Researcher: Which surface of the target does this nanobody cover? The target is a carboxypeptidase regulatory-like domain-containing protein from Bacteroidota.

Target sequence: MRLLLALTSLFLIFSCTGFSQSKTFTFKGQVHSYGENLKGAKIEVLEAGNLIYETTTSGSGKFSFDLQSEREYTVEISKEELQTKIIWIKTKHTEELEFKVPVFDFDVYLKKEKNTPYDELLEIPVTLIKYNPEKKAFYMDKTYEDAIANKEQRIKDNTLQIRR

Starting nanobody: QVQLQESGGGLVQAGGSLRLSCTASGRTFSNYDMGWFRQAPGKDREFVAAIDGDGSITDNAGSVKGRFTISRDNAKNTVYLQMNSLKPEDTAVYYCAAGFPVDLSESEWYQYWGQGTQVTVSS

In silico complex, binder last:
Amino acid sequence: MRLLLALTSLFLIFSCTGFSQSKTFTFKGQVHSYGENLKGAKIEVLEAGNLIYETTTSGSGKFSFDLQSEREYTVEISKEELQTKIIWIKTKHTEELEFKVPVFDFDVYLKKEKNTPYDELLEIPVTLIKYNPEKKAFYMDKTYEDAIANKEQRIKDNTLQIRR
Amino acid sequence: QVQLQESGGGLVQAGGSLRLSCTASGRTFSNYDMGWFRQAPGKDREFVAAIDGDGSITDNAGSVKGRFTISRDNAKNTVYLQMNSLKPEDTAVYYCAAGFPVDLSESEWYQYWGQGTQVTVSS
Repeated sequence: MRLLLALTSLFLIFSCTGFSQSKTFTFKGQVHSYGENLKGAKIEVLEAGNLIYETTTSGSGKFSFDLQSEREYTVEISKEELQTKIIWIKTKHTEELEFKVPVFDFDVYLKKEKNTPYDELLEIPVTLIKYNPEKKAFYMDKTYEDAIANKEQRIKDNTLQIRR
Repeated sequence: QVQLQESGGGLVQAGGSLRLSCTASGRTFSNYDMGWFRQAPGKDREFVAAIDGDGSITDNAGSVKGRFTISRDNAKNTVYLQMNSLKPEDTAVYYCAAGFPVDLSESEWYQYWGQGTQVTVSS
């Protein structure tokens, strides 16, 4: 009895696996508050307002997540009674890369919310992370951070003047 | 999260007028600078107009200056684009955007975007 006909059909199925995976990049770091590593901070990763991943920081305050190339994300970092920080991440211009981009490692410092009615109204990304093709790495955009810090302070000053 | 919804688009004859609206949901509409951008088929998205958070600073693209006026009503969480003396070349999908732009005319600095509303100007 010749049992040779069943092996040829499996060969074609084998050649179609593992197709079309998007490139991903690792982002990790630590959350701190008042000189201490912050356990149990919530890390929420959103794309176009949709939650796509969430985790909490470890006992050492550590977090890690992977992001796909050619997208934009918002990362919300929060803890009860602390001011939420929002980070904007762009993975644009990374699809064609043929080398390993270093893991981006960053620290987040959360402060207590001030007991004022305007603090809850701020949903402003305070940091923009982008890819730099000259350095072949992700980086924090200093121009954006400076612009946001100035606008955030102006908003707080205007709110306090209303109370006066 | 800020969510933006445009309205007021449609078909209009050349020389006519339309008013676009963009309503924001979320917490702090008055904190954001707001912009209007448009994209015609087969073309890049281009800047139309922008207004800062309290409405004191506005900017318009040269191609629409004198014809289009941006304004905002922070009590209604709404930004408007009054479009007068419309031309066939104004035909596009119009997008509302929100953010803290380093340059008001550069779309890369706007973080939040609406779905867009179609404006069609017939000759």

Modeller: It covers a patch of helices, strands and loops, where target residues W88, I124, P125, L128, Y144 and I148 offer nonpolar surface among charged residues such as E120, E123 and K151. The binder's CDR3 lies across it with F100, V102, W109 and Q111, while CDR1 meets the helical side. Numbering is sequential along each chain, without an antibody scheme. All structures and binding outcomes here are computed, with no experimental measurement behind them.

Researcher: In the first trial, is the F100E and Q111W variant a poorer binder than the starting design?

Modeller: Yes, it is predicted to be far poorer. Binder F100 originally nestles among target I124, I148, K151 and I155, and Q111 rests on target W88 and P125. The variant cannot be placed reliably. Putting a charge among those isoleucines is plausibly costly, but the bulky tryptophan could also be responsible.

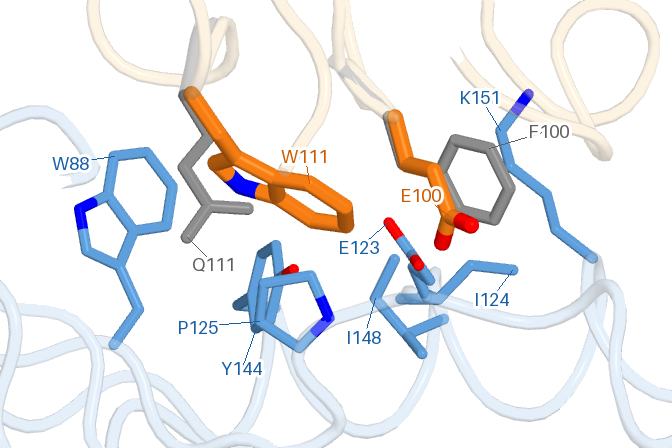
Binder F100E and Q111W, overlaid on the earlier pose near target W88, I124, P125 and I148, with old side chains gray, new ones orange and target residues blue. These views use one predicted model apiece and draw its polar contacts as dashes; a bond that most other predictions lack is treated as absent in the text.

Researcher: Does the nanobody bind better with T28V and E108L?

Modeller: No, predicted binding is worse. Binder T28 only grazes target L121 and E123, while E108 hydrogen-bonds through its backbone to target K90. Leucine could keep that bond, and the variant's position is uncertain, so the contacts do not explain the loss.

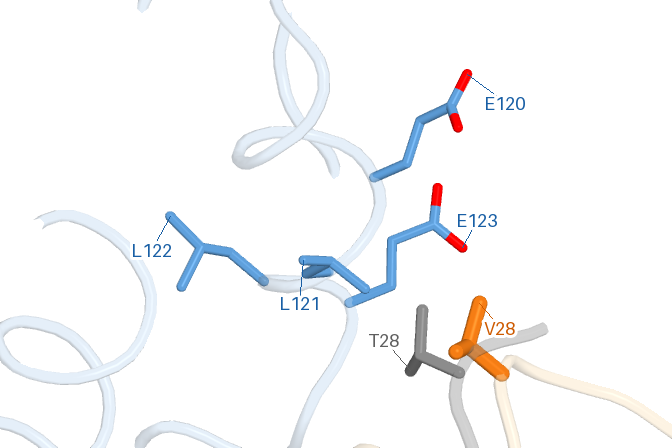
Binder T28V beside target E120, L121, L122 and E123.

Researcher: How would you sort Q111E: stronger binder, weaker binder or no change?

Modeller: Weaker, by prediction. Glutamate is close to glutamine in shape, so this mutation mainly adds a charge. No dependable arrangement emerges, but I infer that the nonpolar rings of target W88 and P125 poorly compensate a carboxylate for losing its water.

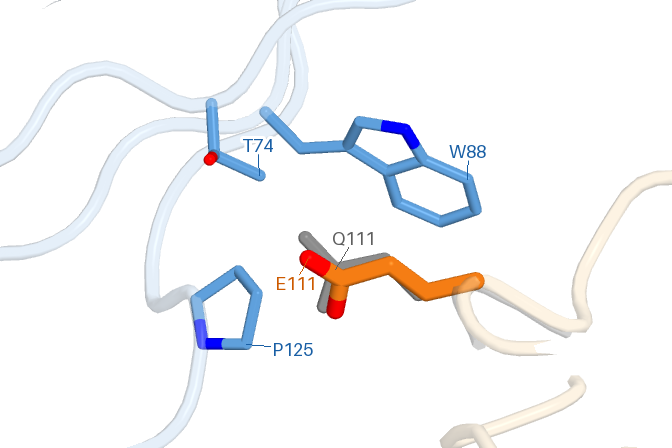
Binder Q111E with target T74, W88 and P125.

Researcher: In what direction, if any, would P101V move binding?

Modeller: It is expected to stay put. Binder P101 brushes target K151, and valine finds no lasting partner. Elsewhere, binder N31 gains hydrogen bonds to target E120 and K151, and binder D54 gains a salt bridge to target R154, without a net benefit.

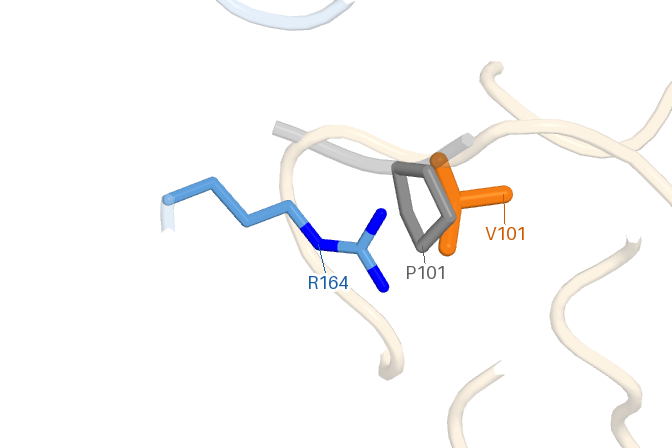
Binder P101V with target R164.

Researcher: Give me a call on Y110V: keep, cut or indifferent?

Modeller: Cut; modelled binding worsens. Binder Y110 has only a glancing contact with target W88, and the variant has no trustworthy placement. The tyrosine may support the shape of CDR3 in a way that a small, branched valine cannot.

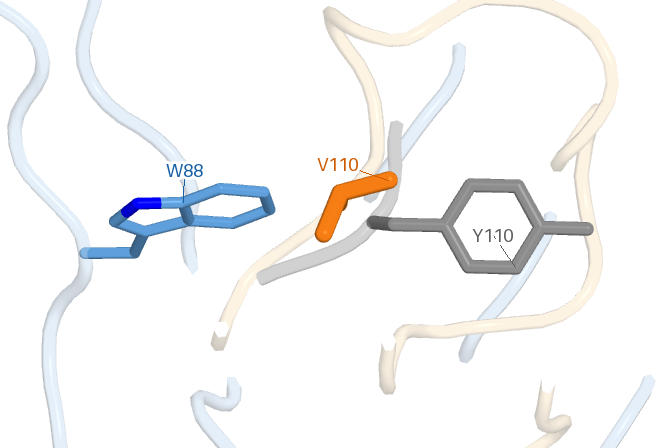
Binder Y110V near target W88.

Researcher: Is the R27K variant a poorer binder than the best design so far?

Modeller: No, it is predicted to be equivalent. The binder's arginine skims target E120 and E123, and lysine settles against E123. Both offer a positive charge to this acidic edge, which may be why the exchange matters little.

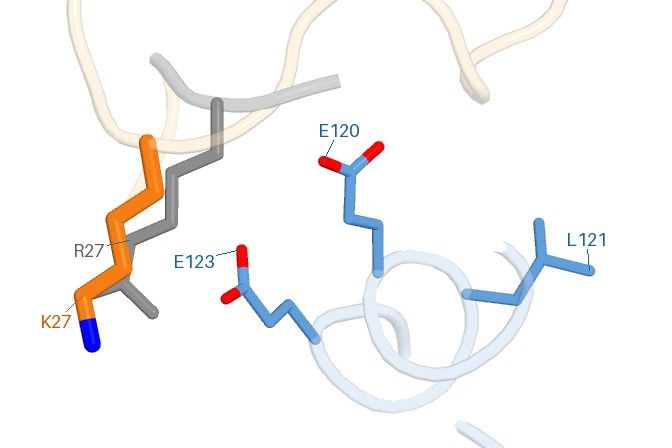
Binder R27K beside target E120, L121 and E123.

Researcher: Does it bind better with E108D and W109K?

Modeller: No, the prediction is about the same. Binder D108 keeps the backbone bond to target K90 and adds a salt bridge to target K130. Like the tryptophan, K109 lies against target L128 and Y144, and it also pairs with target D141, though close to the like charge of K130. Binder D54 gains a salt bridge, while binder Q1 and Y32 lose hydrogen bonds. The gains and costs seem to cancel.

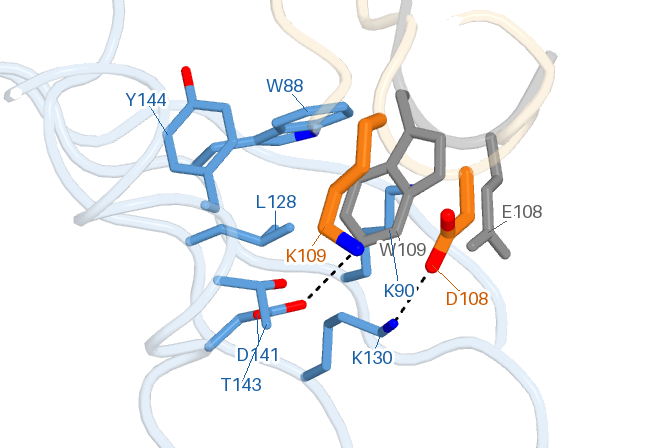
Binder E108D and W109K among target K90, L128, K130, D141 and Y144.

Researcher: Where does Y112N belong: stronger, weaker or no change?

Modeller: No change in computed binding. Binder Y112 hardly reaches target E123 and P125, and asparagine makes no consistent contact, suggesting that this ring contributes little.

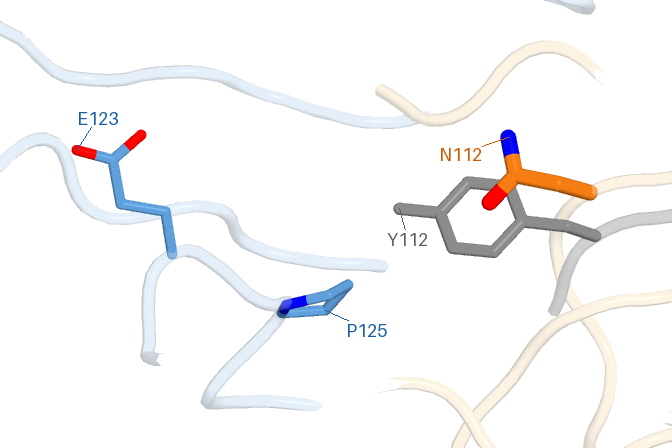
Binder Y112N near target E123 and P125.

Researcher: Which way, if any, would Y110F move binding?

Modeller: Downward, the prediction says. The mutation removes only a hydroxyl from a residue at the fringe of target W88, yet leaves no reliable binding arrangement. Since valine also fares worse, the hydroxyl may help organize the binder itself, though the target contacts cannot establish that.

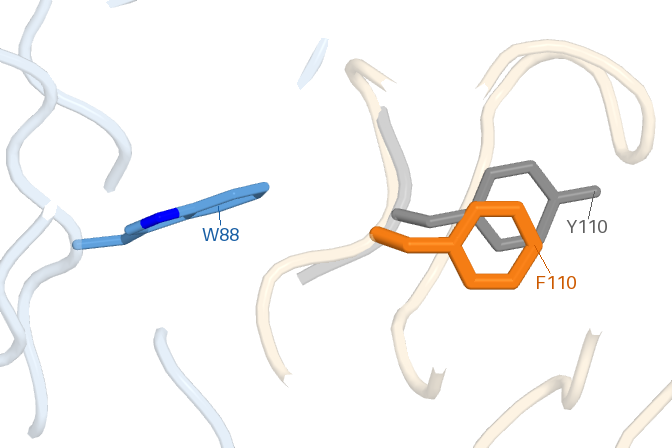
Binder Y110F next to target W88.

Researcher: Keep, cut or indifferent on N31M with W109S?

Modeller: Cut; predicted binding falls, and the starting design remains the best so far. There, binder N31 leans on target I155 and W109 covers target L128 and Y144. The new contacts are uncertain. Serine may be too short to cover the surface that tryptophan and lysine both reach, but methionine's effect cannot be separated out.

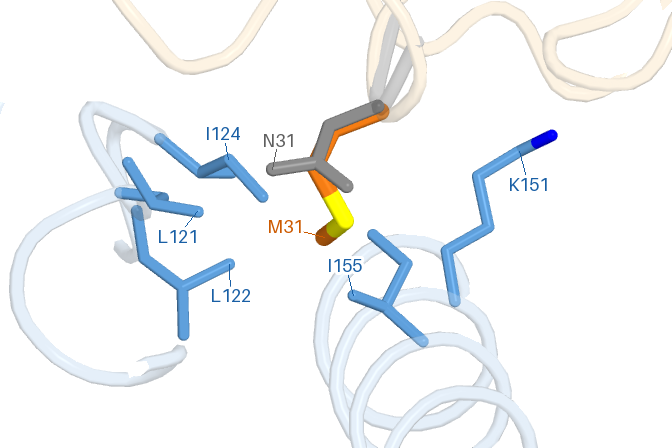
Binder N31M, overlaid on the earlier pose near target L121, I124, K151 and I155.

Researcher: Is the Y32W and V102F variant a poorer binder?

Modeller: Yes, poorer as modelled. Binder Y32 hydrogen-bonds to the backbone of target E123, and V102 sits against target T143. The mutations remove the tyrosine hydroxyl and enlarge both side chains. A lost bond or crowding could be the cause, but there is no convincing complex to check.

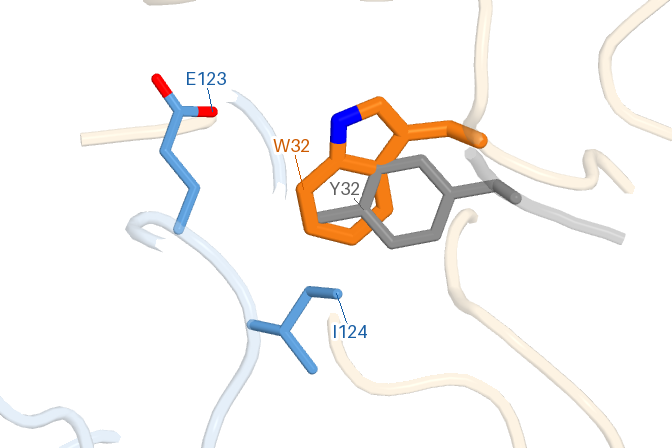
Binder Y32W beside target E123 and I124.

Researcher: Does the nanobody bind better with N31I and Q111M?

Modeller: Yes, it is predicted to bind far better, and this becomes the best design so far. Binder I31 retains the contact with target I155 and also reaches target E120 and E123. M111 lies on target W88 and P125, as glutamine does. Binder Y32 trades its bond to the backbone of target E123 for one to the side chain, while binder F100 gains contact with target P125 and binder Q1 with target G49.

Both mutations replace an amide with a nonpolar group. Flexible methionine plausibly suits those two rings, consistent with glutamate's poor showing, but neither mutation appears alone, so the credit belongs to the pair.

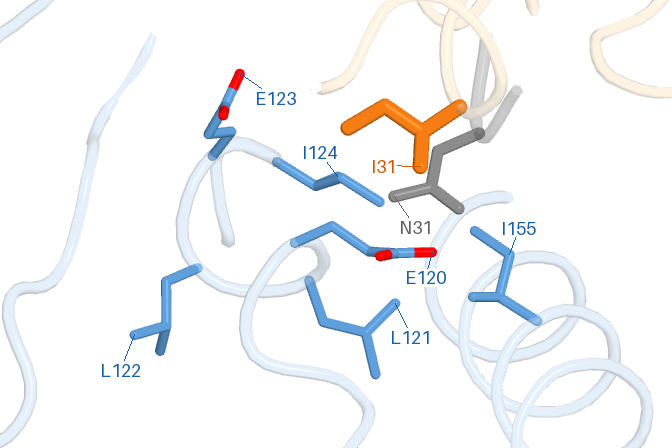
Binder N31I among target E120, E123, I124 and I155.

Researcher: With those carried forward, is W109Y stronger, weaker or no change?

Modeller: No change is predicted, so tryptophan stays. Tyrosine preserves the contacts with target L128 and Y144 and adds a hydrogen bond to target D141. Binder E108 gains a salt bridge to target K90, but binder Y32 loses its bond to target E123. Reaching this surface seems to matter more than the particular side chain.

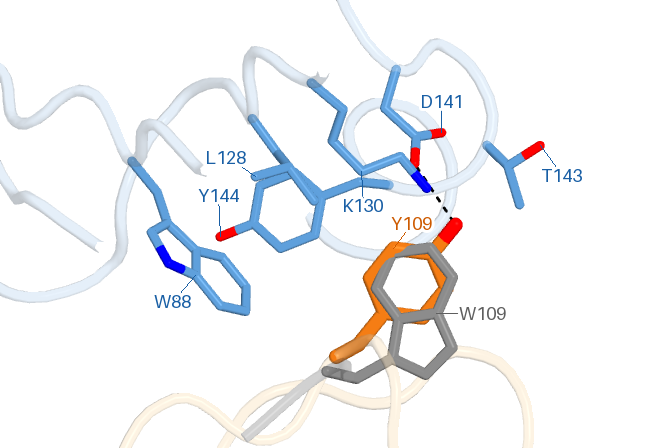
Binder W109Y with target L128, K130, D141 and Y144.

Researcher: In what direction would F100N with Y112H move binding?

Modeller: Downward in the predictions. Binder N100 still meets target I124, I148 and K151, even hydrogen-bonding to the lysine, but lacks phenylalanine's contact with target P125. Binder Y32 also loses its bond to target E123, and H112 gives up a faint contact with target T74. The earlier tolerance of Y112N makes position 100 the likelier cause.

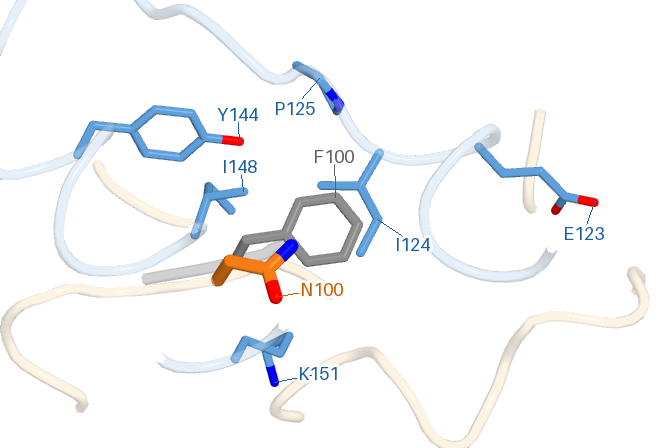
Binder F100N among target I124, P125, I148 and K151.

Researcher: What is your call on I31F with F100L?

Modeller: Cut; computed binding worsens. Binder F31 keeps target E120 and I155 but trades E123 for L121, and L100 keeps target I124, I148 and K151 but misses P125. Binder Y32 loses its hydrogen bond, and binder Q1 its contact with target G49. Both replacements are nonpolar, so shape probably matters at one or both positions.

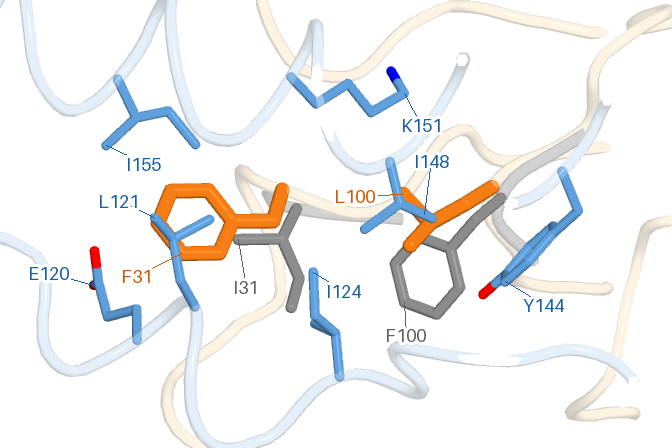
Binder I31F and F100L near target E120, L121, I124, I148 and I155.

Researcher: Is the D54E and F100Y variant poorer than the best design so far?

Modeller: Yes, it is expected to bind less well. Binder E54 preserves aspartate's salt bridge to target R154. Y100 stays against target I124, I148 and K151 but loses P125, and binder Q1 leaves target G49. The added hydroxyl may fit poorly in this largely nonpolar site, although the longer acid could contribute too.

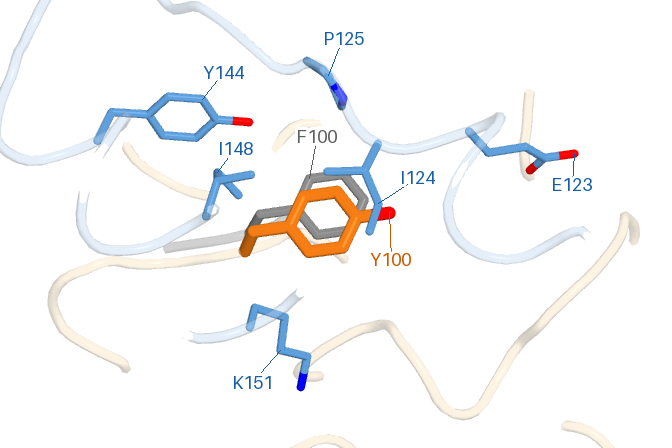
Binder F100Y among target I124, P125, Y144, I148 and K151.

Researcher: Does it bind better with T28N?

Modeller: Yes, predicted binding improves, and the mutation is kept. In the design carrying I31 and M111, binder T28 rests against target E120 and hydrogen-bonds to target E123. Asparagine keeps both interactions and also fits closely against E123. Its longer, still polar side chain appears to suit this acidic edge.

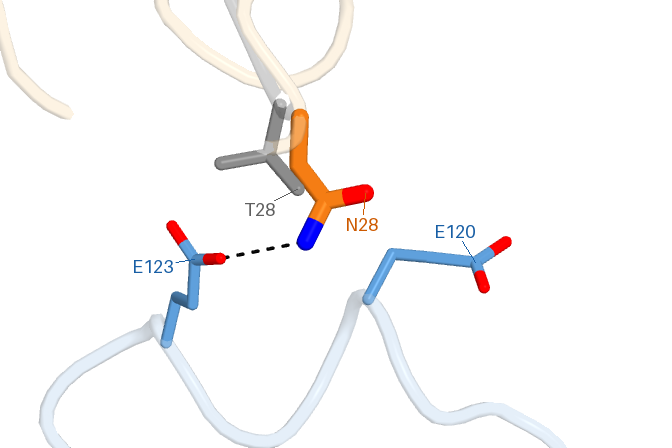
Binder T28N beside target E120 and E123.

Researcher: Which design is best overall?

Modeller: The one carrying T28N, N31I and Q111M. It is predicted to bind far better than the start, with moderate confidence in the modelled interface.

Final sequence: QVQLQESGGGLVQAGGSLRLSCTASGRNFSIYDMGWFRQAPGKDREFVAAIDGDGSITDNAGSVKGRFTISRDNAKNTVYLQMNSLKPEDTAVYYCAAGFPVDLSESEWYMYWGQGTQVTVSS

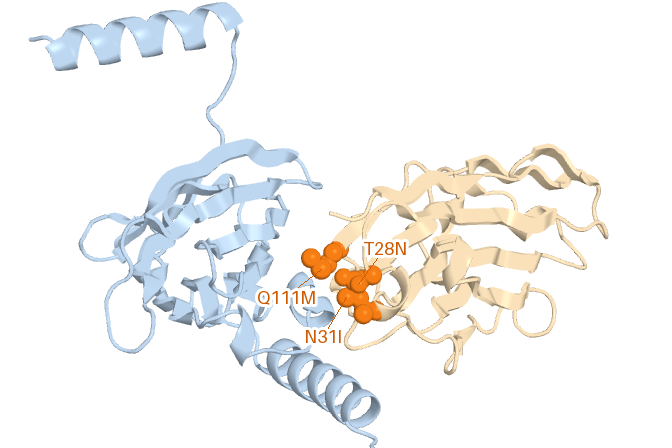
The whole final complex, with the target pale blue, the binder pale orange and the side chains changed by T28N, N31I and Q111M as orange spheres.

Researcher: What does this target want from a binder?

Modeller: The predictions favor a well-fitted nonpolar centre with polar partners around it. In CDR3, that means phenylalanine at 100 against target I124, P125 and K151, methionine at 111 on target W88 and P125, and valine retained at 102 beside target T143 and A147. Binder position 109 appears to need enough length to reach target L128 and Y144.

In CDR1, they favor isoleucine at 31, whose benefit is seen together with M111, and asparagine at 28. Binder N28 and Y32 hydrogen-bond to target E123, while binder R27 and D33 form salt bridges with target E123 and K151, respectively.

The predictions argue against a negative charge at binder position 111 and against replacing Y110, despite its marginal contact. Replacing F100, shrinking 109 to serine and enlarging 32 and 102 also look unfavorable, though that evidence comes only from paired mutations. Extra hydrogen bonds or salt bridges do not by themselves ensure better predicted binding.